# Substitutions in a nanobody designed against a penicillinase repressor

The target was the penicillinase repressor from Halobacteria: MTMRDQIWNAALEQLVAKGKFKAAEVMDELDLSERQRQTVRRTLRQLEEQGWLSRESKQSGIWRLGKKGRMLLNVSEDTIDESRE

The starting nanobody, numbered sequentially along its chain, was: QVQLVESGGGLVQAGGSLRLSCTASGRTSSIKYMAWFRQAPGKERDRVSAIFLDEGVTWYHDSVKGRFTISRDNAKNTVYLQMNSLKPEDTAVYYCAADEYLLILLQGNPKYWGQGTQVTVSS

Predicted structure:
């Protein structure tokens, strides 16, 4: 798997478990160093642009499922729901 | 390579319960996720549930939430699917699947599949 796929897979794990994540959690899961932070953030922005992820604003550090991500996980198409269990 | 063997399928009346098992053998250190899929006659294979083998985090398709429970016994390399409150629409061949990556598994392209076990729910 590419670095992009590894980042997306780690994000997906956090989304399944908690419904949201921060970039630091993906970096910790993948045992990535601070010098890779920009690569991680760029990848997350690409996933957002493609519809897999979303944020309340581009300044937010909290990532949630985008429309495509909700379809992948078969979650309601209403707004992203943080009360998932 | 990894081999997956399902068991526990059968015929049950609506409202009944069944427990499926899937045992992994071979190079099981290469898998981190296991899942159940099902395929009803004339339909595409669909995701049912998945489990993170190391952490025990679970995922469920909305159609089975509250009725099905996935669990694991890592000492036996086995996952279970407890199916309660069964409905005729749950009738399908149930497949065990495994992969190193959750993304690949939930996209329906896992590296390893079992042979499947039939579940038939009569009204």

Every structure and every effect on binding described here came from a computational prediction, and none was measured.

## CDR3 and CDR1 against the target's first helix

The first variant, p.Leu103Gly, was expected to reduce affinity greatly relative to the starting design. In CDR3, Leu103 had rested against target Trp8, Asn9 and Leu12, with its backbone hydrogen-bonded to Asn9. With glycine, the nanobody could not be placed reliably. Glycine removes the side chain and loosens the backbone, so both packing and loop shape may have suffered.

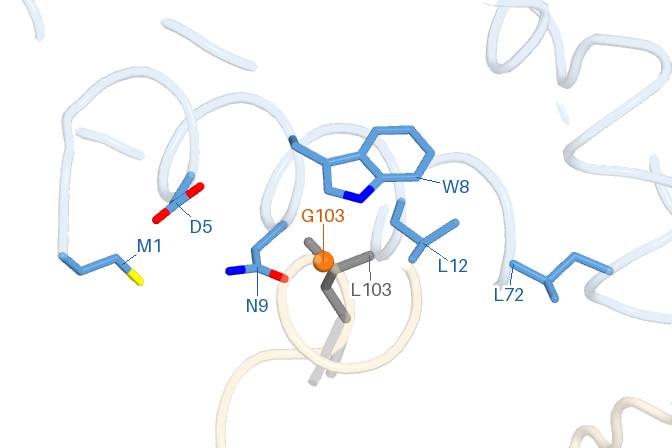
The p.Leu103Gly site near target Trp8, Asn9 and Leu12, with the old side chain gray, the new residue orange and target residues blue. Dashes in these pictures mark polar contacts in a single prediction; only those that persist from model to model count as bonds in the text.

Predicted affinity also fell with p.Tyr33Asn, though less steeply. Tyr33 in CDR1 had lain against target Glu13 and formed a hydrogen bond with it. Asparagine made no consistent contact, and the nanobody shifted. An amide can donate a hydrogen bond, but this one was probably too short to reach the glutamate.

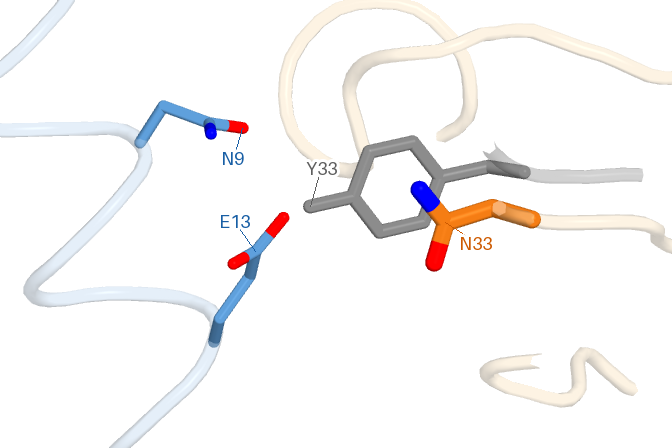
The p.Tyr33Asn substitution beside target Asn9 and Glu13.

The pair p.Leu102Thr + p.Leu106Phe came out far behind the starting design in the prediction. In CDR3, Leu102 had packed against target Leu12 and Glu13 and made a backbone hydrogen bond to Asn9, while Leu106 had only grazed target Leu12, Leu72 and Leu73. No dependable binding arrangement emerged. Polar threonine may have covered the helix poorly, or phenylalanine may have been too bulky; the two effects could not be separated.

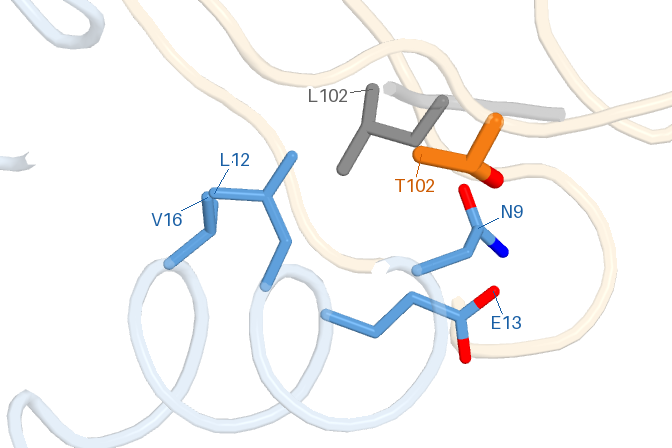
The p.Leu102Thr substitution, overlaid on the earlier design's pose, with target Asn9, Leu12, Glu13 and Val16.

Combining p.Thr58Leu + p.Leu103Trp was predicted to be damaging, so the starting design stayed in place. Position 58 in CDR2 only brushed target Val16 with either side chain. Trp103 reached target Asp5 and still met Trp8 and Asn9, but lost the Leu12 contact and the backbone hydrogen bond. Binder Val57 also left target Ala17. The large indole may have been unable to sit where leucine had.

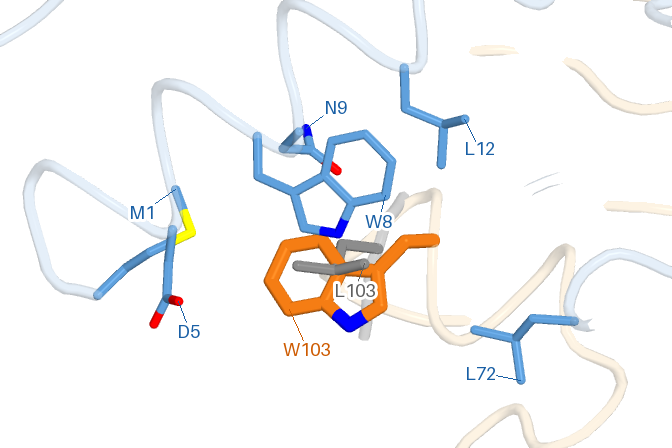
The p.Leu103Trp substitution among target Asp5, Trp8, Asn9 and Leu12.

## The leucine patch and the target's N-terminal end

With p.Asp54Ser + p.Leu106Val, predicted affinity rose, and this variant became the best design so far. Position 54 in CDR2 had no lasting target contact before or after. Val106, however, settled against target Leu72 and Leu73, which leucine had only skimmed. Binder Leu102 gained target Val16 and binder Leu103 gained target Asp5, while binder Phe52 and Val57 lost their packing. The compact valine plausibly fitted the nonpolar patch better, although removing the charge at 54 could also have contributed.

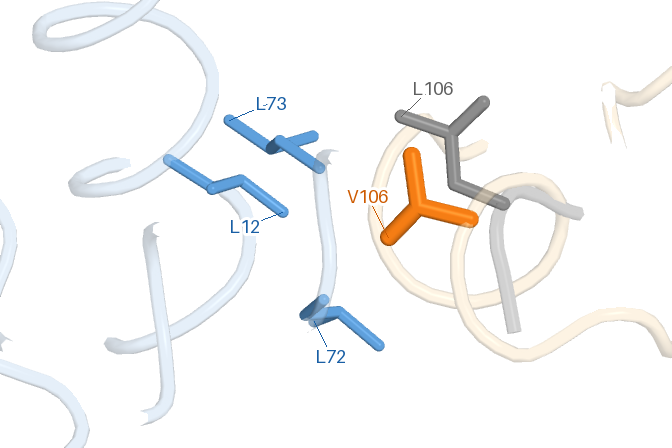
The p.Leu106Val substitution next to target Leu12, Leu72 and Leu73.

On this new background, p.Tyr101Phe was predicted to be tolerated, with no clear gain, and was not kept. Both rings at this CDR3 position lay against target Met1 and Asn9. Because the two residues differ only by a hydroxyl group, that group appeared to add little.

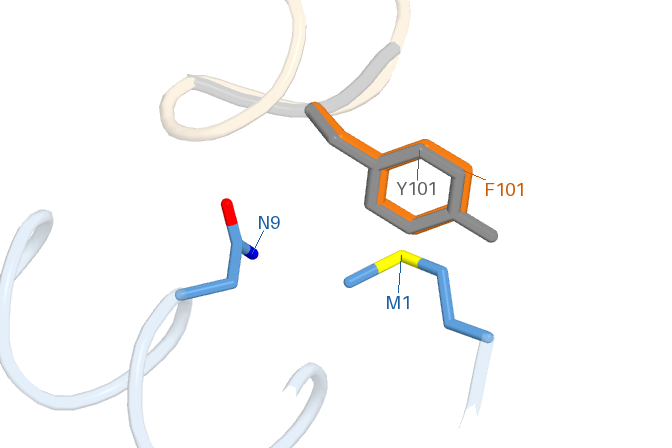
The p.Tyr101Phe substitution with target Met1 and Asn9.

## The acidic residues of the first helix

Predicted affinity dropped sharply with p.Tyr33His. The hydrogen bond and packing between Tyr33 and target Glu13 disappeared, and histidine found no stable partner. The nanobody moved, and its Trp59 came away from target Val16. An aromatic ring was apparently not enough: like asparagine, histidine probably lacked the reach.

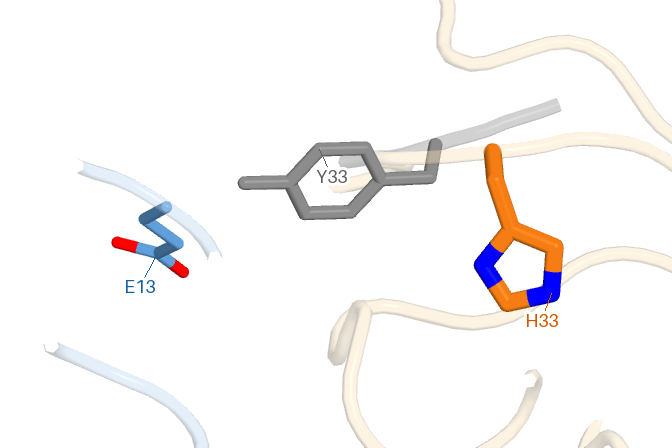
The p.Tyr33His substitution and target Glu13.

The variant p.Tyr33Asp + p.Leu103Asp was predicted to be severely damaging. Tyr33 had engaged target Glu13, and Leu103 had covered target Asp5, Trp8, Asn9 and Leu12; afterwards, no trustworthy pose was found. Each substitution put a negative charge near an acidic target residue, and the second also removed a hydrophobic side chain. Repulsion and lost packing were both likely causes.

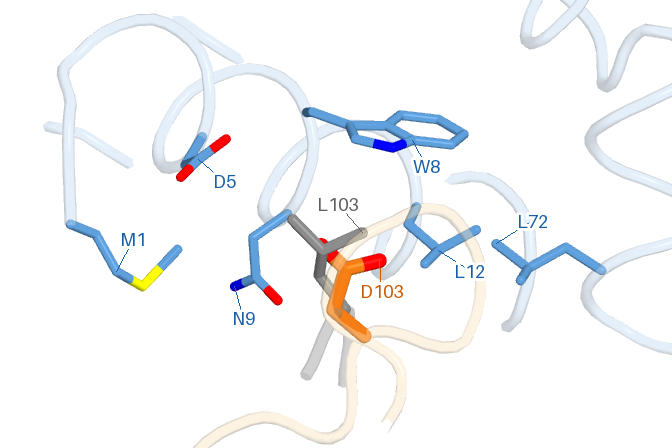
The p.Leu103Asp substitution, superimposed on the earlier design's pose, near target Asp5, Trp8, Asn9 and Leu12.

## CDR2 and the neighbouring loops along the helix

The combination p.Trp59Leu + p.Ile104Arg was expected to enhance affinity greatly, and both substitutions joined the best design so far. Trp59 in CDR2 had leaned on target Val16, whereas leucine made only glancing contact with Val16 and Leu73. Binder Phe52 regained target Glu13 and Val16, and binder Val57 regained target Ala17, although binder Leu102 lost Val16. Removing the bulky indole may have let CDR2 settle against the helix. Position 104 in CDR3 made no persistent contact either way, so the contacts did not reveal arginine's share of the gain.

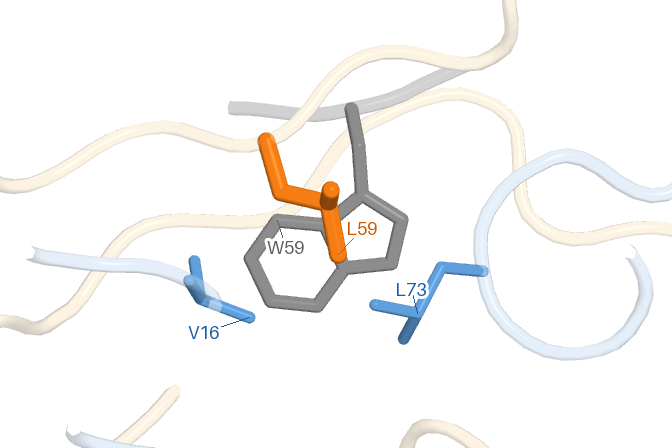
The p.Trp59Leu substitution beside target Val16 and Leu73.

Against that design, p.Leu102His + p.Leu103Ser fell far behind in the prediction. Together, the two leucines had covered target Asp5, Trp8, Asn9, Leu12 and Glu13, and both had backbone hydrogen bonds to Asn9. With polar replacements, the complex could not be modelled with confidence. Backbone bonds do not require a particular side chain, but here they probably relied on hydrophobic packing to hold the loop in place.

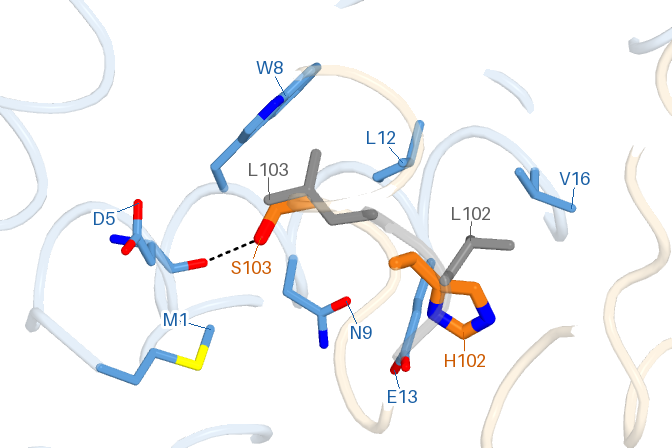
The p.Leu102His + p.Leu103Ser pair with target Trp8, Asn9, Leu12 and Glu13.

A large fall in predicted affinity followed p.Tyr33Ile + p.Tyr101Asp. Isoleucine, whose side chain cannot form hydrogen bonds, lost contact with target Glu13. Asp101 still touched target Met1 and exchanged packing on Asn9 for a hydrogen bond. In the shifted pose, binder Lys32 formed a salt bridge with target Glu13, but binder Glu55 brought a like charge close to it. The new polar contacts apparently did not make up for the losses.

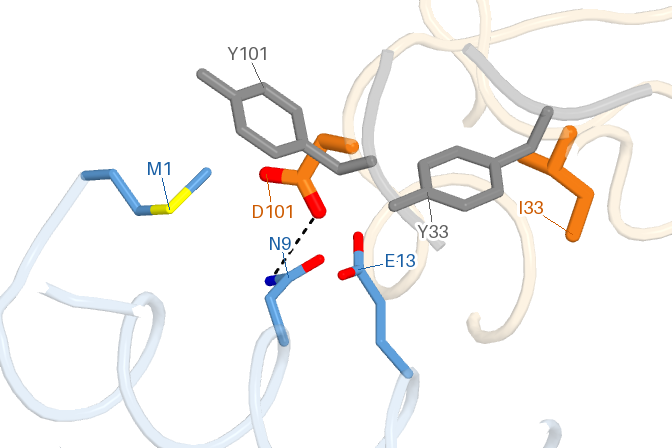
The p.Tyr33Ile + p.Tyr101Asp pair with target Met1, Asn9 and Glu13.

The variant p.Phe52Met + p.Leu103Val left predicted affinity about unchanged and was not carried forward. Methionine gave up the contacts of Phe52 with target Glu13 and Val16. Val103 lost target Asp5 but retained Trp8, Asn9, Leu12 and the backbone hydrogen bond, suggesting that a smaller aliphatic residue could serve here. As the pose adjusted, binder Tyr33 and Arg47 lost contacts. New ones may have compensated, including binder Leu59 against target Val75 and a backbone hydrogen bond between binder Tyr60 and target Asn74.

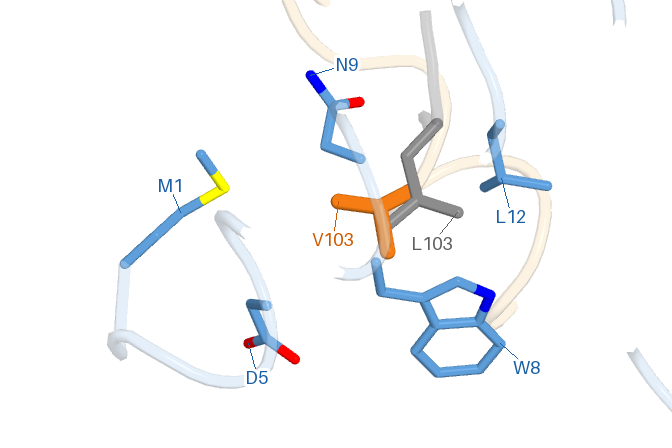
The p.Leu103Val substitution among target Asp5, Trp8, Asn9 and Leu12.

The pair p.Val57Ile + p.Tyr101Gln was expected to reduce affinity substantially. Val57 in CDR2 had touched target Val16 and Ala17, but isoleucine kept only Ala17. Gln101 retained target Met1 and lost Asn9, and binder Tyr33 stopped packing against target Glu13. A flexible amide may have been a poor replacement for a flat ring, but these modest contact changes did not fully explain so large a loss.

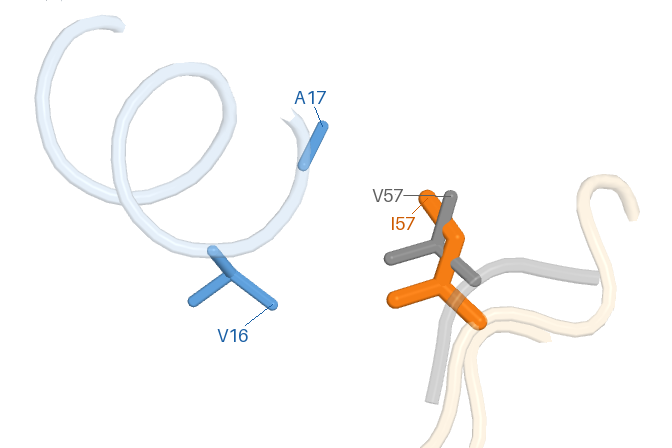
The p.Val57Ile substitution next to target Val16 and Ala17.

## The hydrophobic stretch of CDR3

With p.Val106Pro, the nanobody came out behind in the prediction. Valine had sat against target Leu72 and Leu73, whereas proline met target Trp52 in an altered pose. Binder Tyr33 and Phe52 both lost their hold on target Glu13, which paired with binder Lys32 instead. Proline restricts the backbone and may have reshaped CDR3, showing how one substitution can disturb contacts made by other loops.

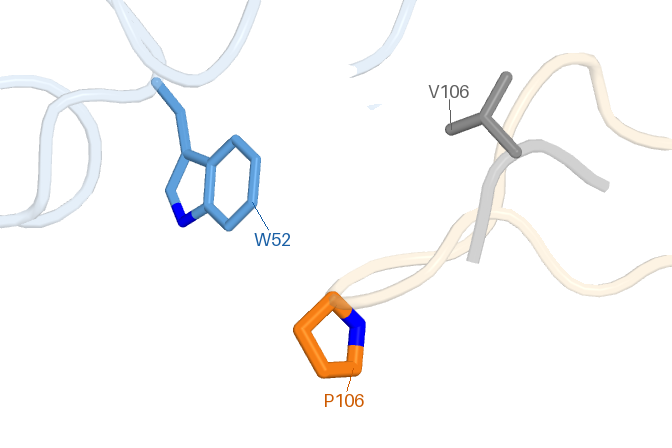
The p.Val106Pro substitution near target Trp52, with the old binder overlaid on the new pose.

Predicted affinity fell steeply for p.Thr58Tyr + p.Leu102Lys. Thr58 had scarcely reached target Val16, while Leu102 had packed against target Leu12 and Glu13, and the variant gave no reliable pose. Lysine might seem a natural partner for the glutamate, but it may also have brought a charge against nonpolar Leu12. A contribution from the larger residue at 58 could not be excluded.

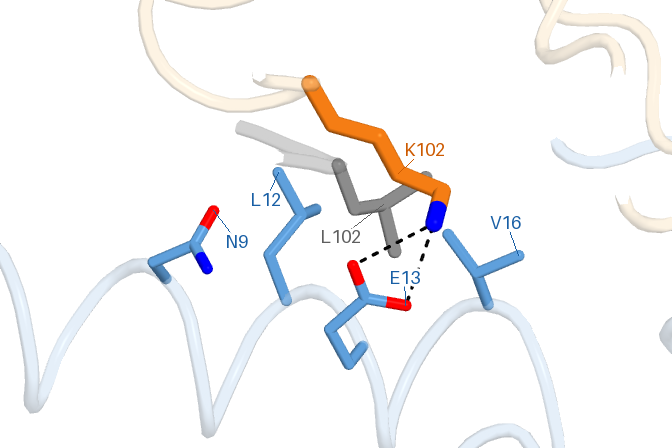
The p.Leu102Lys substitution with target Asn9, Leu12, Glu13 and Val16.

The combination p.Leu102Ile + p.Leu103Tyr was also predicted to be highly damaging. Both backbone hydrogen bonds to target Asn9 survived, but Ile102 lost target Glu13, and Tyr103 traded target Leu12 for Met1. The nanobody shifted, and its framework residue Arg47 let go of target Leu73. Tyrosine at 103 missed Leu12 just as tryptophan had, suggesting that shape mattered here as well as hydrophobicity.

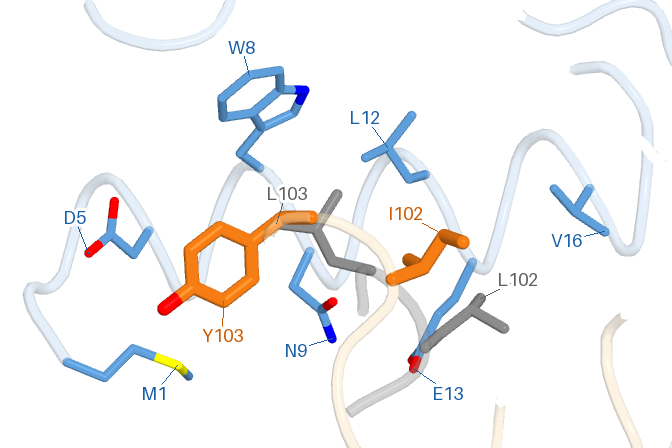
The p.Leu102Ile + p.Leu103Tyr pair with target Met1, Trp8, Asn9, Leu12 and Glu13.

The variant p.Val57Ile + p.Leu103Lys came out far behind the best design so far in the prediction. Lys103 kept all of leucine's contacts and added a salt bridge to target Asp5, while Ile57 again lost target Val16. The contacts alone did not account for the outcome. Partly burying a charge beside target Trp8 and Leu12 may have been costly, but both variants containing Ile57 fared badly, so that substitution was also suspect.

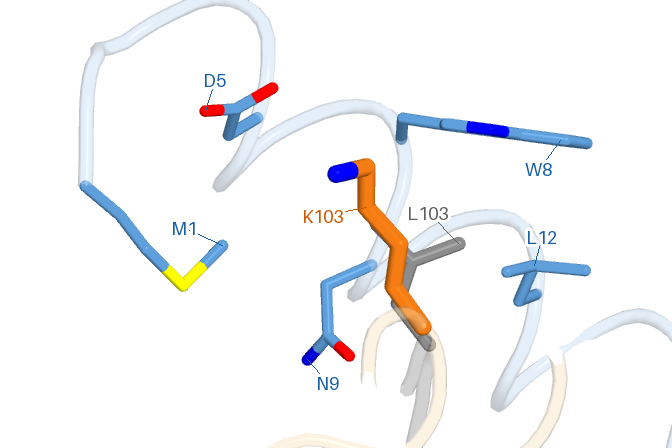
The p.Leu103Lys substitution among target Asp5, Trp8, Asn9 and Leu12.

## CDR1 opposite target Glu13

The single substitution p.Tyr33Lys was predicted to be advantageous and was added to the best design so far. Lysine preserved the packing against target Glu13 and replaced tyrosine's hydrogen bond with a salt bridge. Binder Leu102 also gained a backbone hydrogen bond to Glu13 and contact with target Val16. Lysine probably suited the site because it combined the reach that the shorter replacements lacked with a complementary charge.

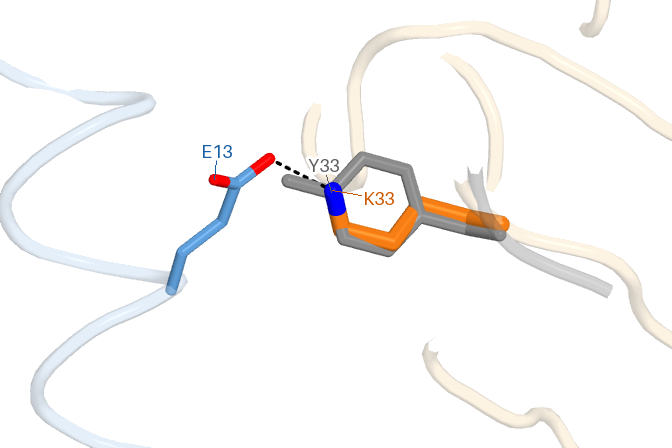
The p.Tyr33Lys substitution and target Glu13.

From there, p.Lys33Ser + p.Tyr101Trp lowered predicted affinity. Serine lost both the salt bridge and the packing against target Glu13, while Trp101 met target Met1 and Asn9 as tyrosine had. The pose changed, bringing binder Lys32 to Glu13 but costing packing by binder Phe52, Val57 and His61. The short serine was the likelier cause, although neither substitution was tested alone.

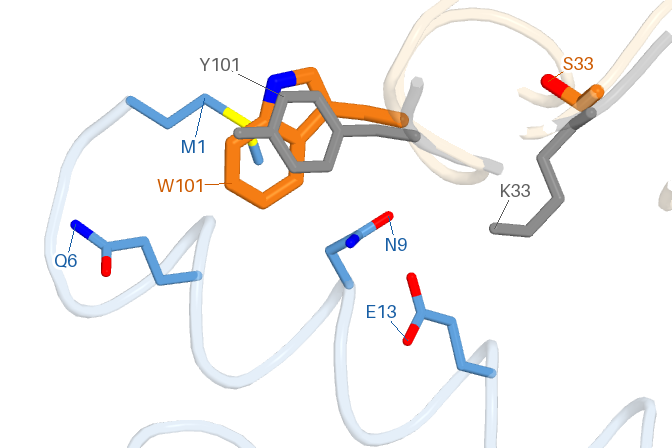
The p.Lys33Ser + p.Tyr101Trp pair with target Met1, Gln6, Asn9 and Glu13.

## The whole interface

The best design overall carried p.Tyr33Lys + p.Asp54Ser + p.Trp59Leu + p.Ile104Arg + p.Leu106Val. It came out far ahead of the starting nanobody in the prediction, with a confidently modelled interface.

Its sequence was: QVQLVESGGGLVQAGGSLRLSCTASGRTSSIKKMAWFRQAPGKERDRVSAIFLSEGVTLYHDSVKGRFTISRDNAKNTVYLQMNSLKPEDTAVYYCAADEYLLRLVQGNPKYWGQGTQVTVSS

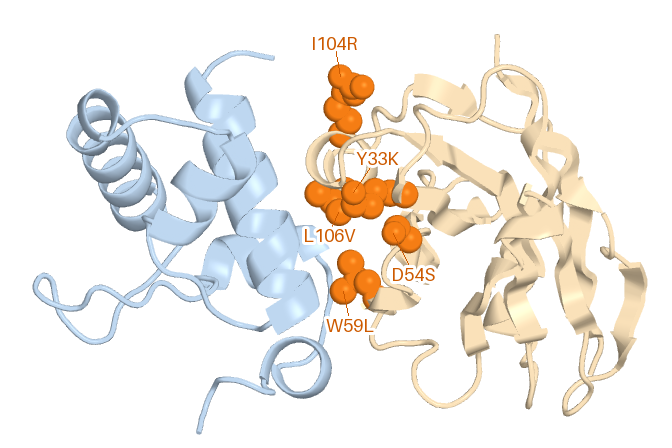
The final complex, with the target pale blue, the binder pale orange and the side chains that differ from the start shown as orange spheres.

The predictions favored a binder that gripped the target's first helix through CDR3. Leucines at binder positions 102 and 103 covered the surface around target Trp8 and Leu12 while their backbones bonded to Asn9; valine at 103 was tolerated in one pairing. Binder position 101 accepted tyrosine or phenylalanine against target Met1 and Asn9. Position 33 did best with a long hydrogen-bond donor able to reach target Glu13, preferably positively charged lysine.

Around this core, the favored design used modestly sized aliphatic residues: Val106 against target Leu72 and Leu73, Val57 against target Val16 and Ala17, and Leu59 against target Val75. Val106 and Leu59 each arrived with a second substitution, so their individual benefits remained inferences. Binder Phe52 added packing on the helix, and framework residues Arg47, His61, Asp62 and Lys65, which were never varied, formed hydrogen bonds along the target stretch from Leu72 to Thr79.

The predictions disfavored shorter side chains at binder position 33, glycine at 103 and proline at 106. On the less direct evidence of paired substitutions, they also argued against replacing Leu102, against polar, charged or bulky aromatic residues at 103, against giving up the ring at 101, and against isoleucine at 57.